# Side-chain replacements in a nanobody against a DUF4440 protein

The target was a DUF4440 domain-containing protein from Actinomycetes. Its binding site combined a helical stretch, several strands and nearby loops, including one near the C-terminus.

Target sequence: MTTDRTDAPDAVAAEFFDRYRQALLDRDEAAVADLYAVPALILFPGQSLPVTSRTQTEQFFGSSWSQYEGVTGMTSDVRVVAATAHSVWADVTWHHDGPGEGTERFVYQLVRTDDGWRIAVLTPMDV

The binder was a 119-residue nanobody, numbered here sequentially rather than by an antibody scheme.

Starting sequence: QVQLVESGGGLVQPGGSLRLSCAASGRIPLFPIINWVRQPPGKGLEWVSGILWYLDFKTYADSVEGRFTIIRDNDKKMVYLQMTSLKTEDTAVYYCARTNNDTGEFVYEGQGTQVTVSS

Here is the predicted structure of the unmutated complex.
Amino acid sequence: MTTDRTDAPDAVAAEFFDRYRQALLDRDEAAVADLYAVPALILFPGQSLPVTSRTQTEQFFGSSWSQYEGVTGMTSDVRVVAATAHSVWADVTWHHDGPGEGTERFVYQLVRTDDGWRIAVLTPMDV
Amino acid sequence: QVQLVESGGGLVQPGGSLRLSCAASGRIPLFPIINWVRQPPGKGLEWVSGILWYLDFKTYADSVEGRFTIIRDNDKKMVYLQMTSLKTEDTAVYYCARTNNDTGEFVYEGQGTQVTVSS
């Protein structure tokens, strides 16, 4: 068994976003791509971006590292808003330390897979 | 927040071409879609096209698909709208805009750029 079905949703989300935080700090697009499902969906107002391959996720994050230039640390405030044994919905606010400091907020849907938890839906939010 | 300012409008004949420019400045967030929207005379805003800043994910309104091409140049912090086969119905003030993620409303800071398609 890869995951205890009694794990609290708060612990699942906390562990997941700590892994995601570290992958971002490491500028490791392959590690980030391991944390996204295929398929996944990114929801914007009026538009939806389907994620149909791992390569798509790697290319996106590989192109975005300039946004993290000078970022030496990150923290997240994670609030679980709904959960089942197979799905955790989390409202997450990221805080970036260092030059280019900033705040970004997303709602994520995590799905349980045989290989661990993955992001299946992401919605950008205003802070 | 990212700031967006459009330019490049003008008077063209039907069937003509024109390229609009959108200059981006300020902090660019991780998932910004940069949009072109337009306001025809006496009408409300109408969405035209969008592009994700970090990936060639492009979308178009049905009325312009096949005629307009949205283009990004991240090194120059520019987004362009290449318009071809222009029609009188394309006459409008054009804005480049981001979206408020909570309300869905377009946010634009420029004064707009007038495109007039007329014989």

All structures and effects on binding described here were computed, not measured. In each round, replacements were made in the best design so far and the variant was compared with it.

## Round 1: I28T+N100Y

I28T+N100Y left the nanobody a far weaker predicted binder. Binder I28 had grazed target Q67, and binder N100 had hydrogen-bonded to target D126. The variant could not be placed reliably on the target, so its contacts were unknown. A bulky ring may have fitted poorly where the small amide had been, but neither replacement was tested alone.

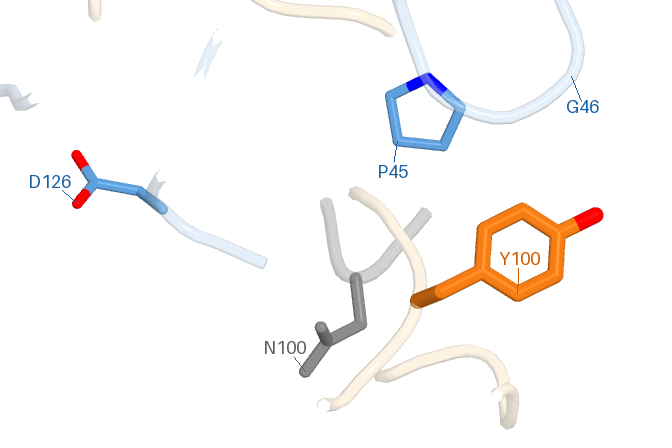
N100Y near target P45, G46 and D126, with the old side chain gray, the new one orange and target residues blue. Here and below, any dashes link polar atoms that lie close in one sampled model; the text counts only contacts that most of the models share.

## Round 2: T99F+N100F

T99F+N100F was predicted to be a large setback. Binder T99 had rested against target P45, and phenylalanine could not reproduce the side-chain hydrogen bond from binder N100 to target D126. Again, no trustworthy complex emerged. Both rounds put an aromatic ring at position 100, suggesting a shared cause without proving it. The starting design was retained.

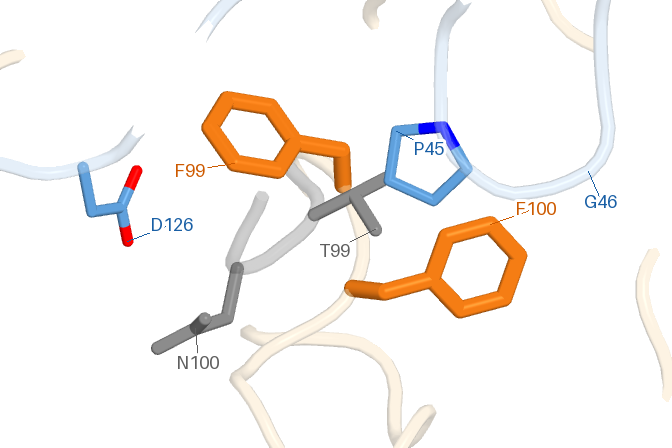
T99F+N100F laid onto the earlier design's pose, beside target P45, G46 and D126.

## Round 3: Y54G+D102S

Y54G+D102S made the nanobody bind better in the prediction, and both replacements were carried forward. Binder Y54 had leaned on target F60 and S64, whereas glycine only brushed target S63. Serine at binder position 102 kept a hydrogen bond to the backbone of target D126 while removing a negative charge beside that aspartate.

Among other shifts, binder P29 gained a backbone hydrogen bond to target Q67 and contact with target E104. More room beside the helix, less charge repulsion or both could have helped.

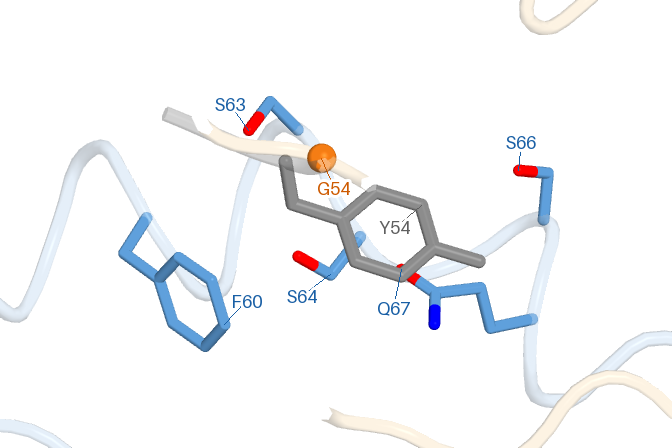
Y54G beside target F60, S63, S64 and Q67.

## Round 4: I33E

The binder bearing I33E was modelled to engage the target far less tightly than the best design so far. Binder I33 had lain against target F44, and glutamate traded that contact for a hydrogen bond to target Q47. The new bond probably could not repay the cost of losing hydrophobic contact and bringing a charge near an aromatic surface.

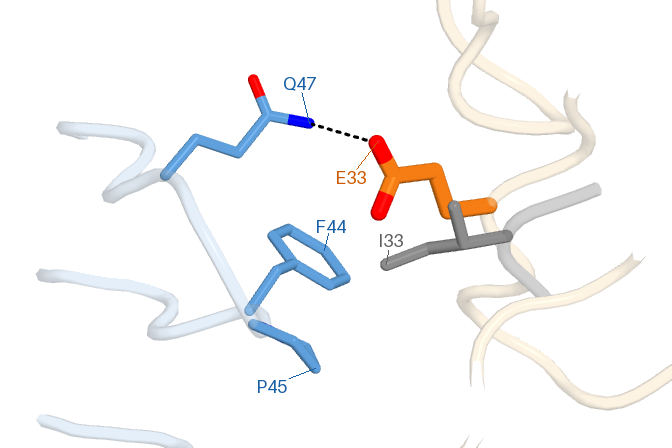
I33E with target F44, P45 and Q47.

## Round 5: R98Y

With R98Y, predicted association was disfavored relative to the best design so far. Binder R98 had formed a salt bridge with target D126, while tyrosine found no lasting partner. Binder L30 also lost its backbone hydrogen bond to target Q67. Giving up a positive charge opposite the acidic residue was a plausible cause of the decline.

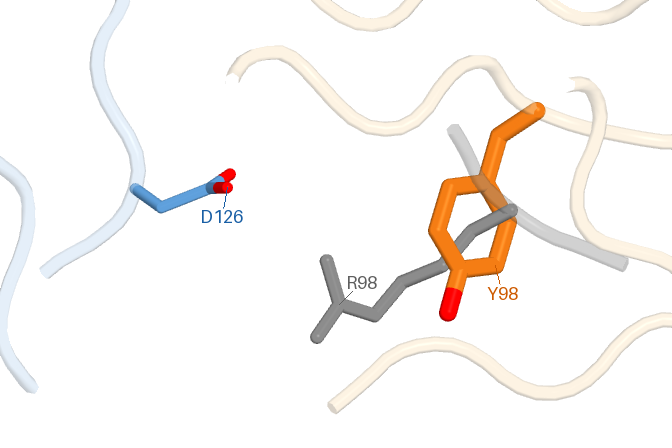
R98Y and target D126.

## Round 6: G54Y+S102N

G54Y+S102N yielded a weaker predicted binder. The restored tyrosine covered target F60, S63 and S64, but binder P29 lost the contacts it had gained in round 3. At binder position 102, serine's hydrogen bond to the target D126 backbone gave way to faint contact with target D126 and V127. The reversal at P29 hinted that bulk at position 54 changed how the neighboring loop sat, although this pair could not separate the causes.

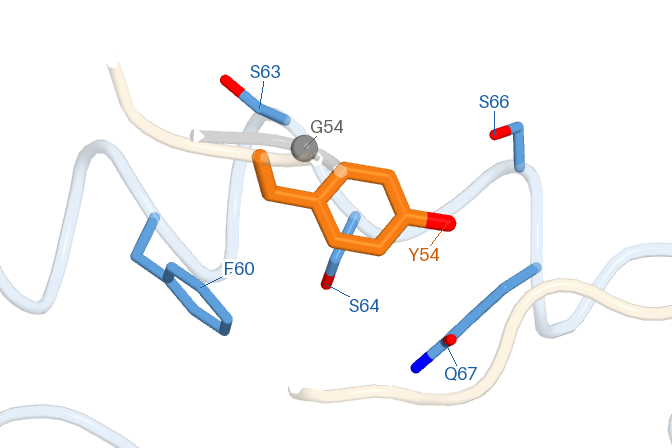
G54Y beside target F60, S63, S64 and Q67.

## Round 7: P29K

P29K was computed to be a setback. Lysine kept proline's contact with target E104, hydrogen-bonded to the backbone of target T103 and formed a salt bridge with target D126. However, the backbone hydrogen bond to target Q67 disappeared, as did contact between binder L30 and target F106. Proline restricts backbone motion, and that shaping of the loop may have been worth more than the added polar contacts.

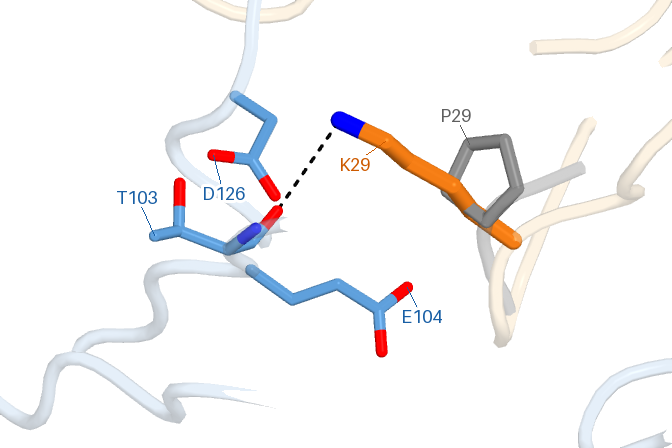
P29K with target T103, E104 and D126.

## Round 8: P32I

P32I improved predicted binding and was carried forward. Neither residue made much direct contact: proline had skimmed target Q67, and isoleucine just reached target F44. Elsewhere, binder I33 gained contact with target Q47, binder L52 met target F60 and binder N101 added a hydrogen bond to target D126, while binder P29, L30 and F31 gave up some packing. The benefit was probably indirect, through a reseating of the loops.

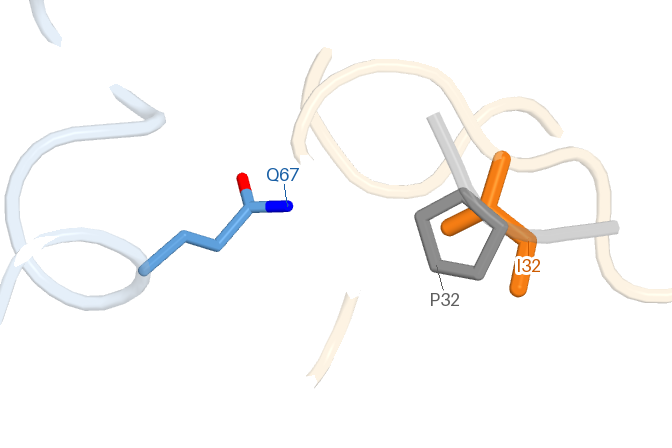
P32I and target Q67.

## Round 9: S102R+G104F

The binder bearing S102R+G104F was expected to hold the target less tightly than the best design so far. Arginine exchanged serine's backbone hydrogen bond with target D126 for a bond to the target M125 backbone and contact with target V127. It also came close to the positive charge of target R105.

Binder F104 pressed against target P45, which glycine had hardly reached, and binder N101 lost its hydrogen bonding to target D126. Repulsion or crowding may have displaced the loop, and either replacement could have been responsible.

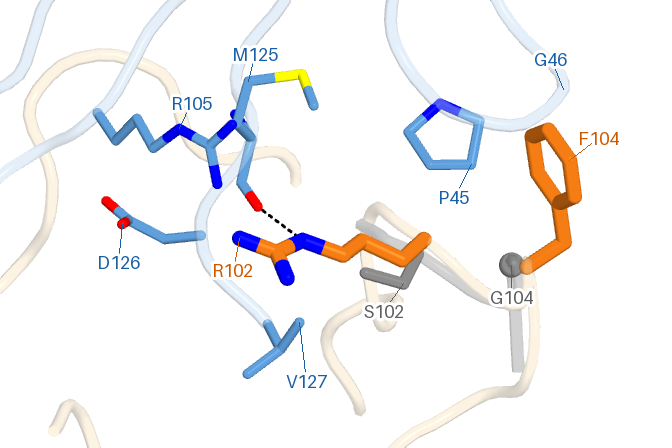
S102R+G104F among target P45, R105, M125, D126 and V127.

## Round 10: L55A

For the binder carrying L55A, predicted association was favored over the best design so far, and alanine was kept. Leucine had sat against target F60, whereas alanine made only glancing contact with it. Nothing else changed in the contacts, which did not explain the gain.

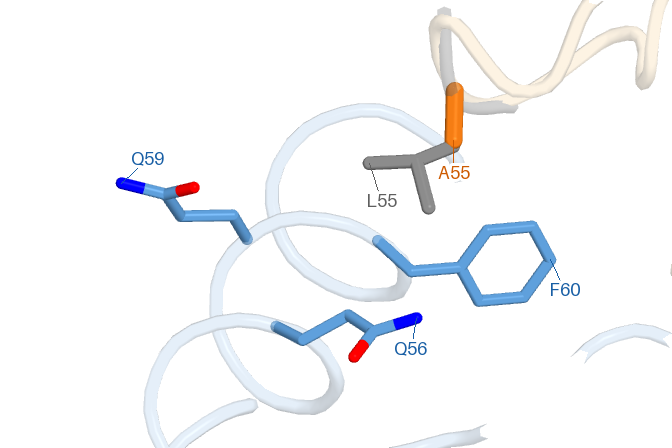
L55A beside target Q56, Q59 and F60.

## Round 11: S102N

S102N left the nanobody an equally good binder in the prediction, so serine stayed. Serine had hydrogen-bonded with target D126, and asparagine lay against the same residue and bonded to its backbone. Either small polar side chain appeared adequate. This pointed toward G54Y as the liability in round 6, though the surrounding design had since changed.

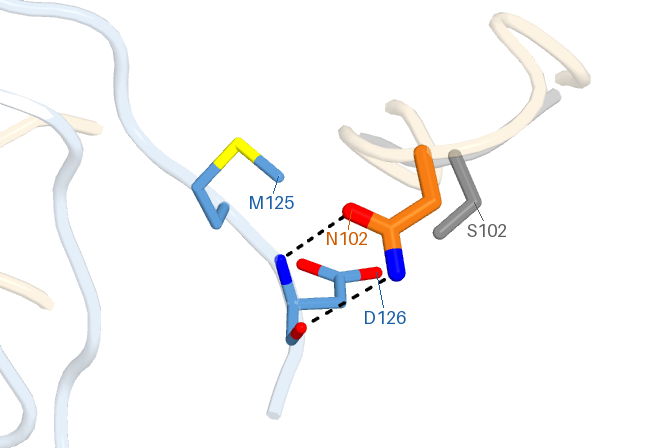
S102N with target M125 and D126.

## Round 12: L30I+S102E

L30I+S102E was predicted to be a wash and was not adopted. Like leucine, binder I30 nestled among target F60, F61 and Y68 and kept a backbone hydrogen bond to target E104. It added contact with target F106 but lost the backbone bond to target Q67.

Binder E102 gave up serine's hydrogen bonding and scarcely met target D126. The replacements may each have been harmless or may have offset one another, so an acid at position 102 was not necessarily costly.

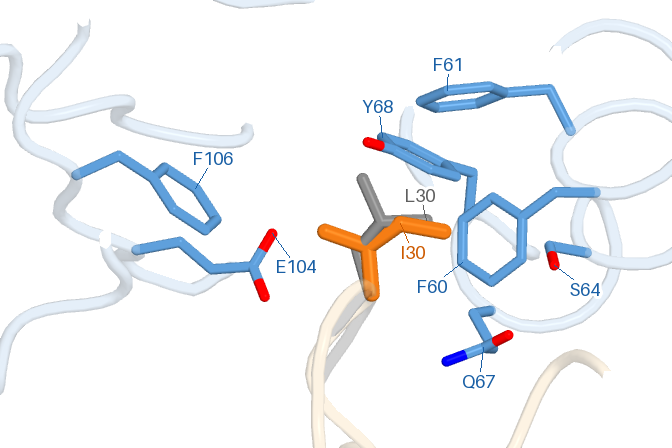
L30I among target F60, F61, Q67, Y68, E104 and F106.

## Round 13: F31Y

F31Y made the modelled binding worse. Tyrosine retained the ring's contacts with target I42, F44, F60, F106 and L122 and added a hydrogen bond to target Y36. Meanwhile, binder I28 lost its packing against target Q67, and binder P29 and L30 lost their backbone bonds to it. Fitting a hydroxyl into this hydrophobic pocket may have pulled the loop out of position.

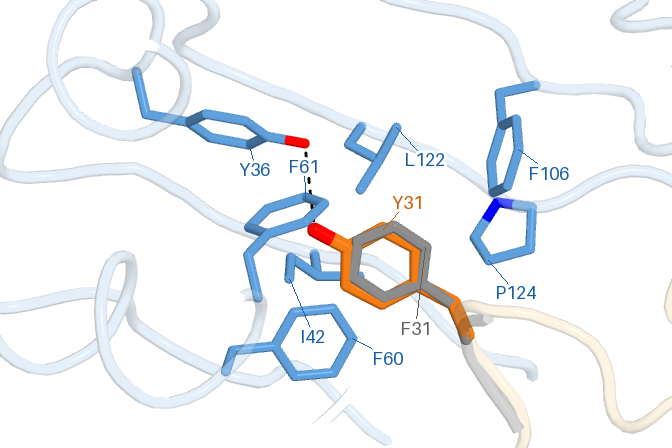
F31Y with target Y36, I42, F60, F106 and L122.

## Round 14: A55D

The binder bearing A55D was predicted to engage the target less tightly than the best design so far. Alanine had lightly touched target F60, and aspartate stayed similarly peripheral, near target Q56 and F60. The contacts offered little explanation, though a charge beside the aromatic ring may have been unfavorable.

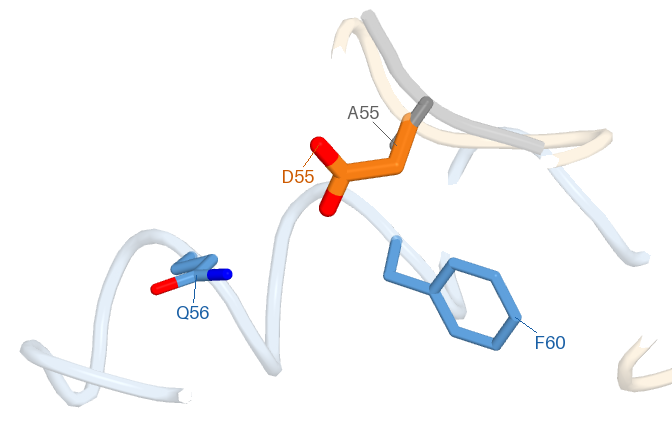
A55D beside target Q56 and F60.

## Round 15: G54M

With G54M, computed association was disfavored relative to the best design so far. Methionine spread over target F60, S64 and Q67, but glycine's backbone hydrogen bond to target S63 was lost. Target Q67 also lost its packing with binder I28 and its backbone bond with binder L30. As with tyrosine, a large side chain here seemed to gain contact at the neighboring loop's expense.

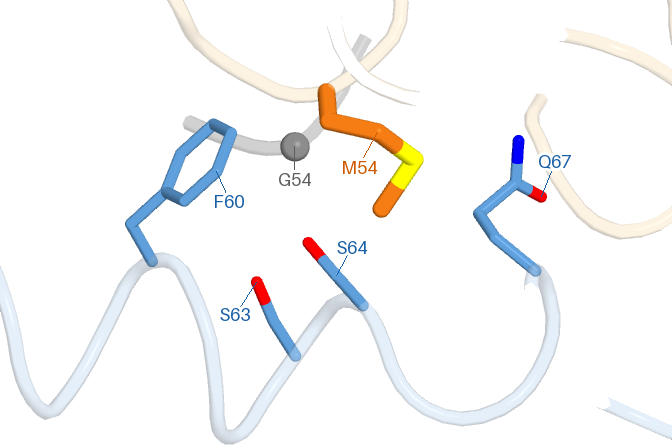
G54M beside target F60, S63, S64 and Q67.

## The final design

The best design overall carried P32I+Y54G+L55A+D102S. It was predicted to bind far better than the starting nanobody, with a confidently modelled interface.

Final sequence: QVQLVESGGGLVQPGGSLRLSCAASGRIPLFIIINWVRQPPGKGLEWVSGILWGADFKTYADSVEGRFTIIRDNDKKMVYLQMTSLKTEDTAVYYCARTNNSTGEFVYEGQGTQVTVSS

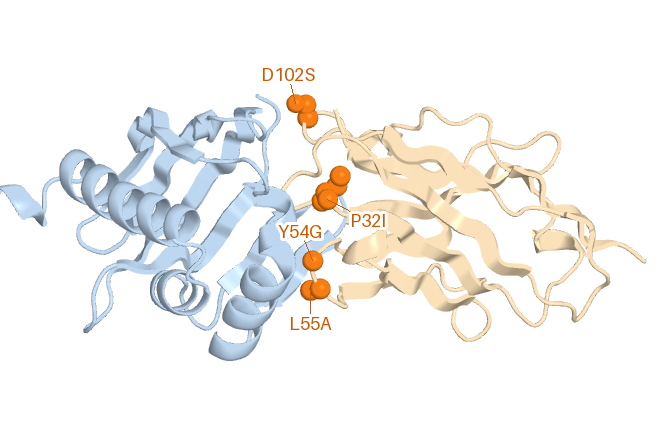
The whole final complex, with the target pale blue, the binder pale orange and side chains that differ from the start as orange spheres.

## What this target wants from a binder

The predictions favored a hydrophobic center: phenylalanine at binder position 31 in the pocket around target F44, F60 and F106, leucine or possibly isoleucine at 30, and isoleucine at 33 against target F44. Proline was preferred to lysine at binder position 29, where the backbone bonded to target Q67, but isoleucine was preferred to proline at 32. Binder R27, never varied, formed a salt bridge with target E104.

Beside the target helix, the predictions favored small, uncharged binder residues, glycine at 54 and alanine at 55. Near target D126, they favored keeping binder R98, N100 and N101, with serine or asparagine at 102.

They disfavored acids at binder positions 33 and 55, a ring hydroxyl at 31 and bulk at 54. Aromatics at binder positions 99, 100 and 104 and arginine at 102 were also suspect, though tested only in pairs. An added contact often failed to improve predicted binding when existing contacts were lost along with it.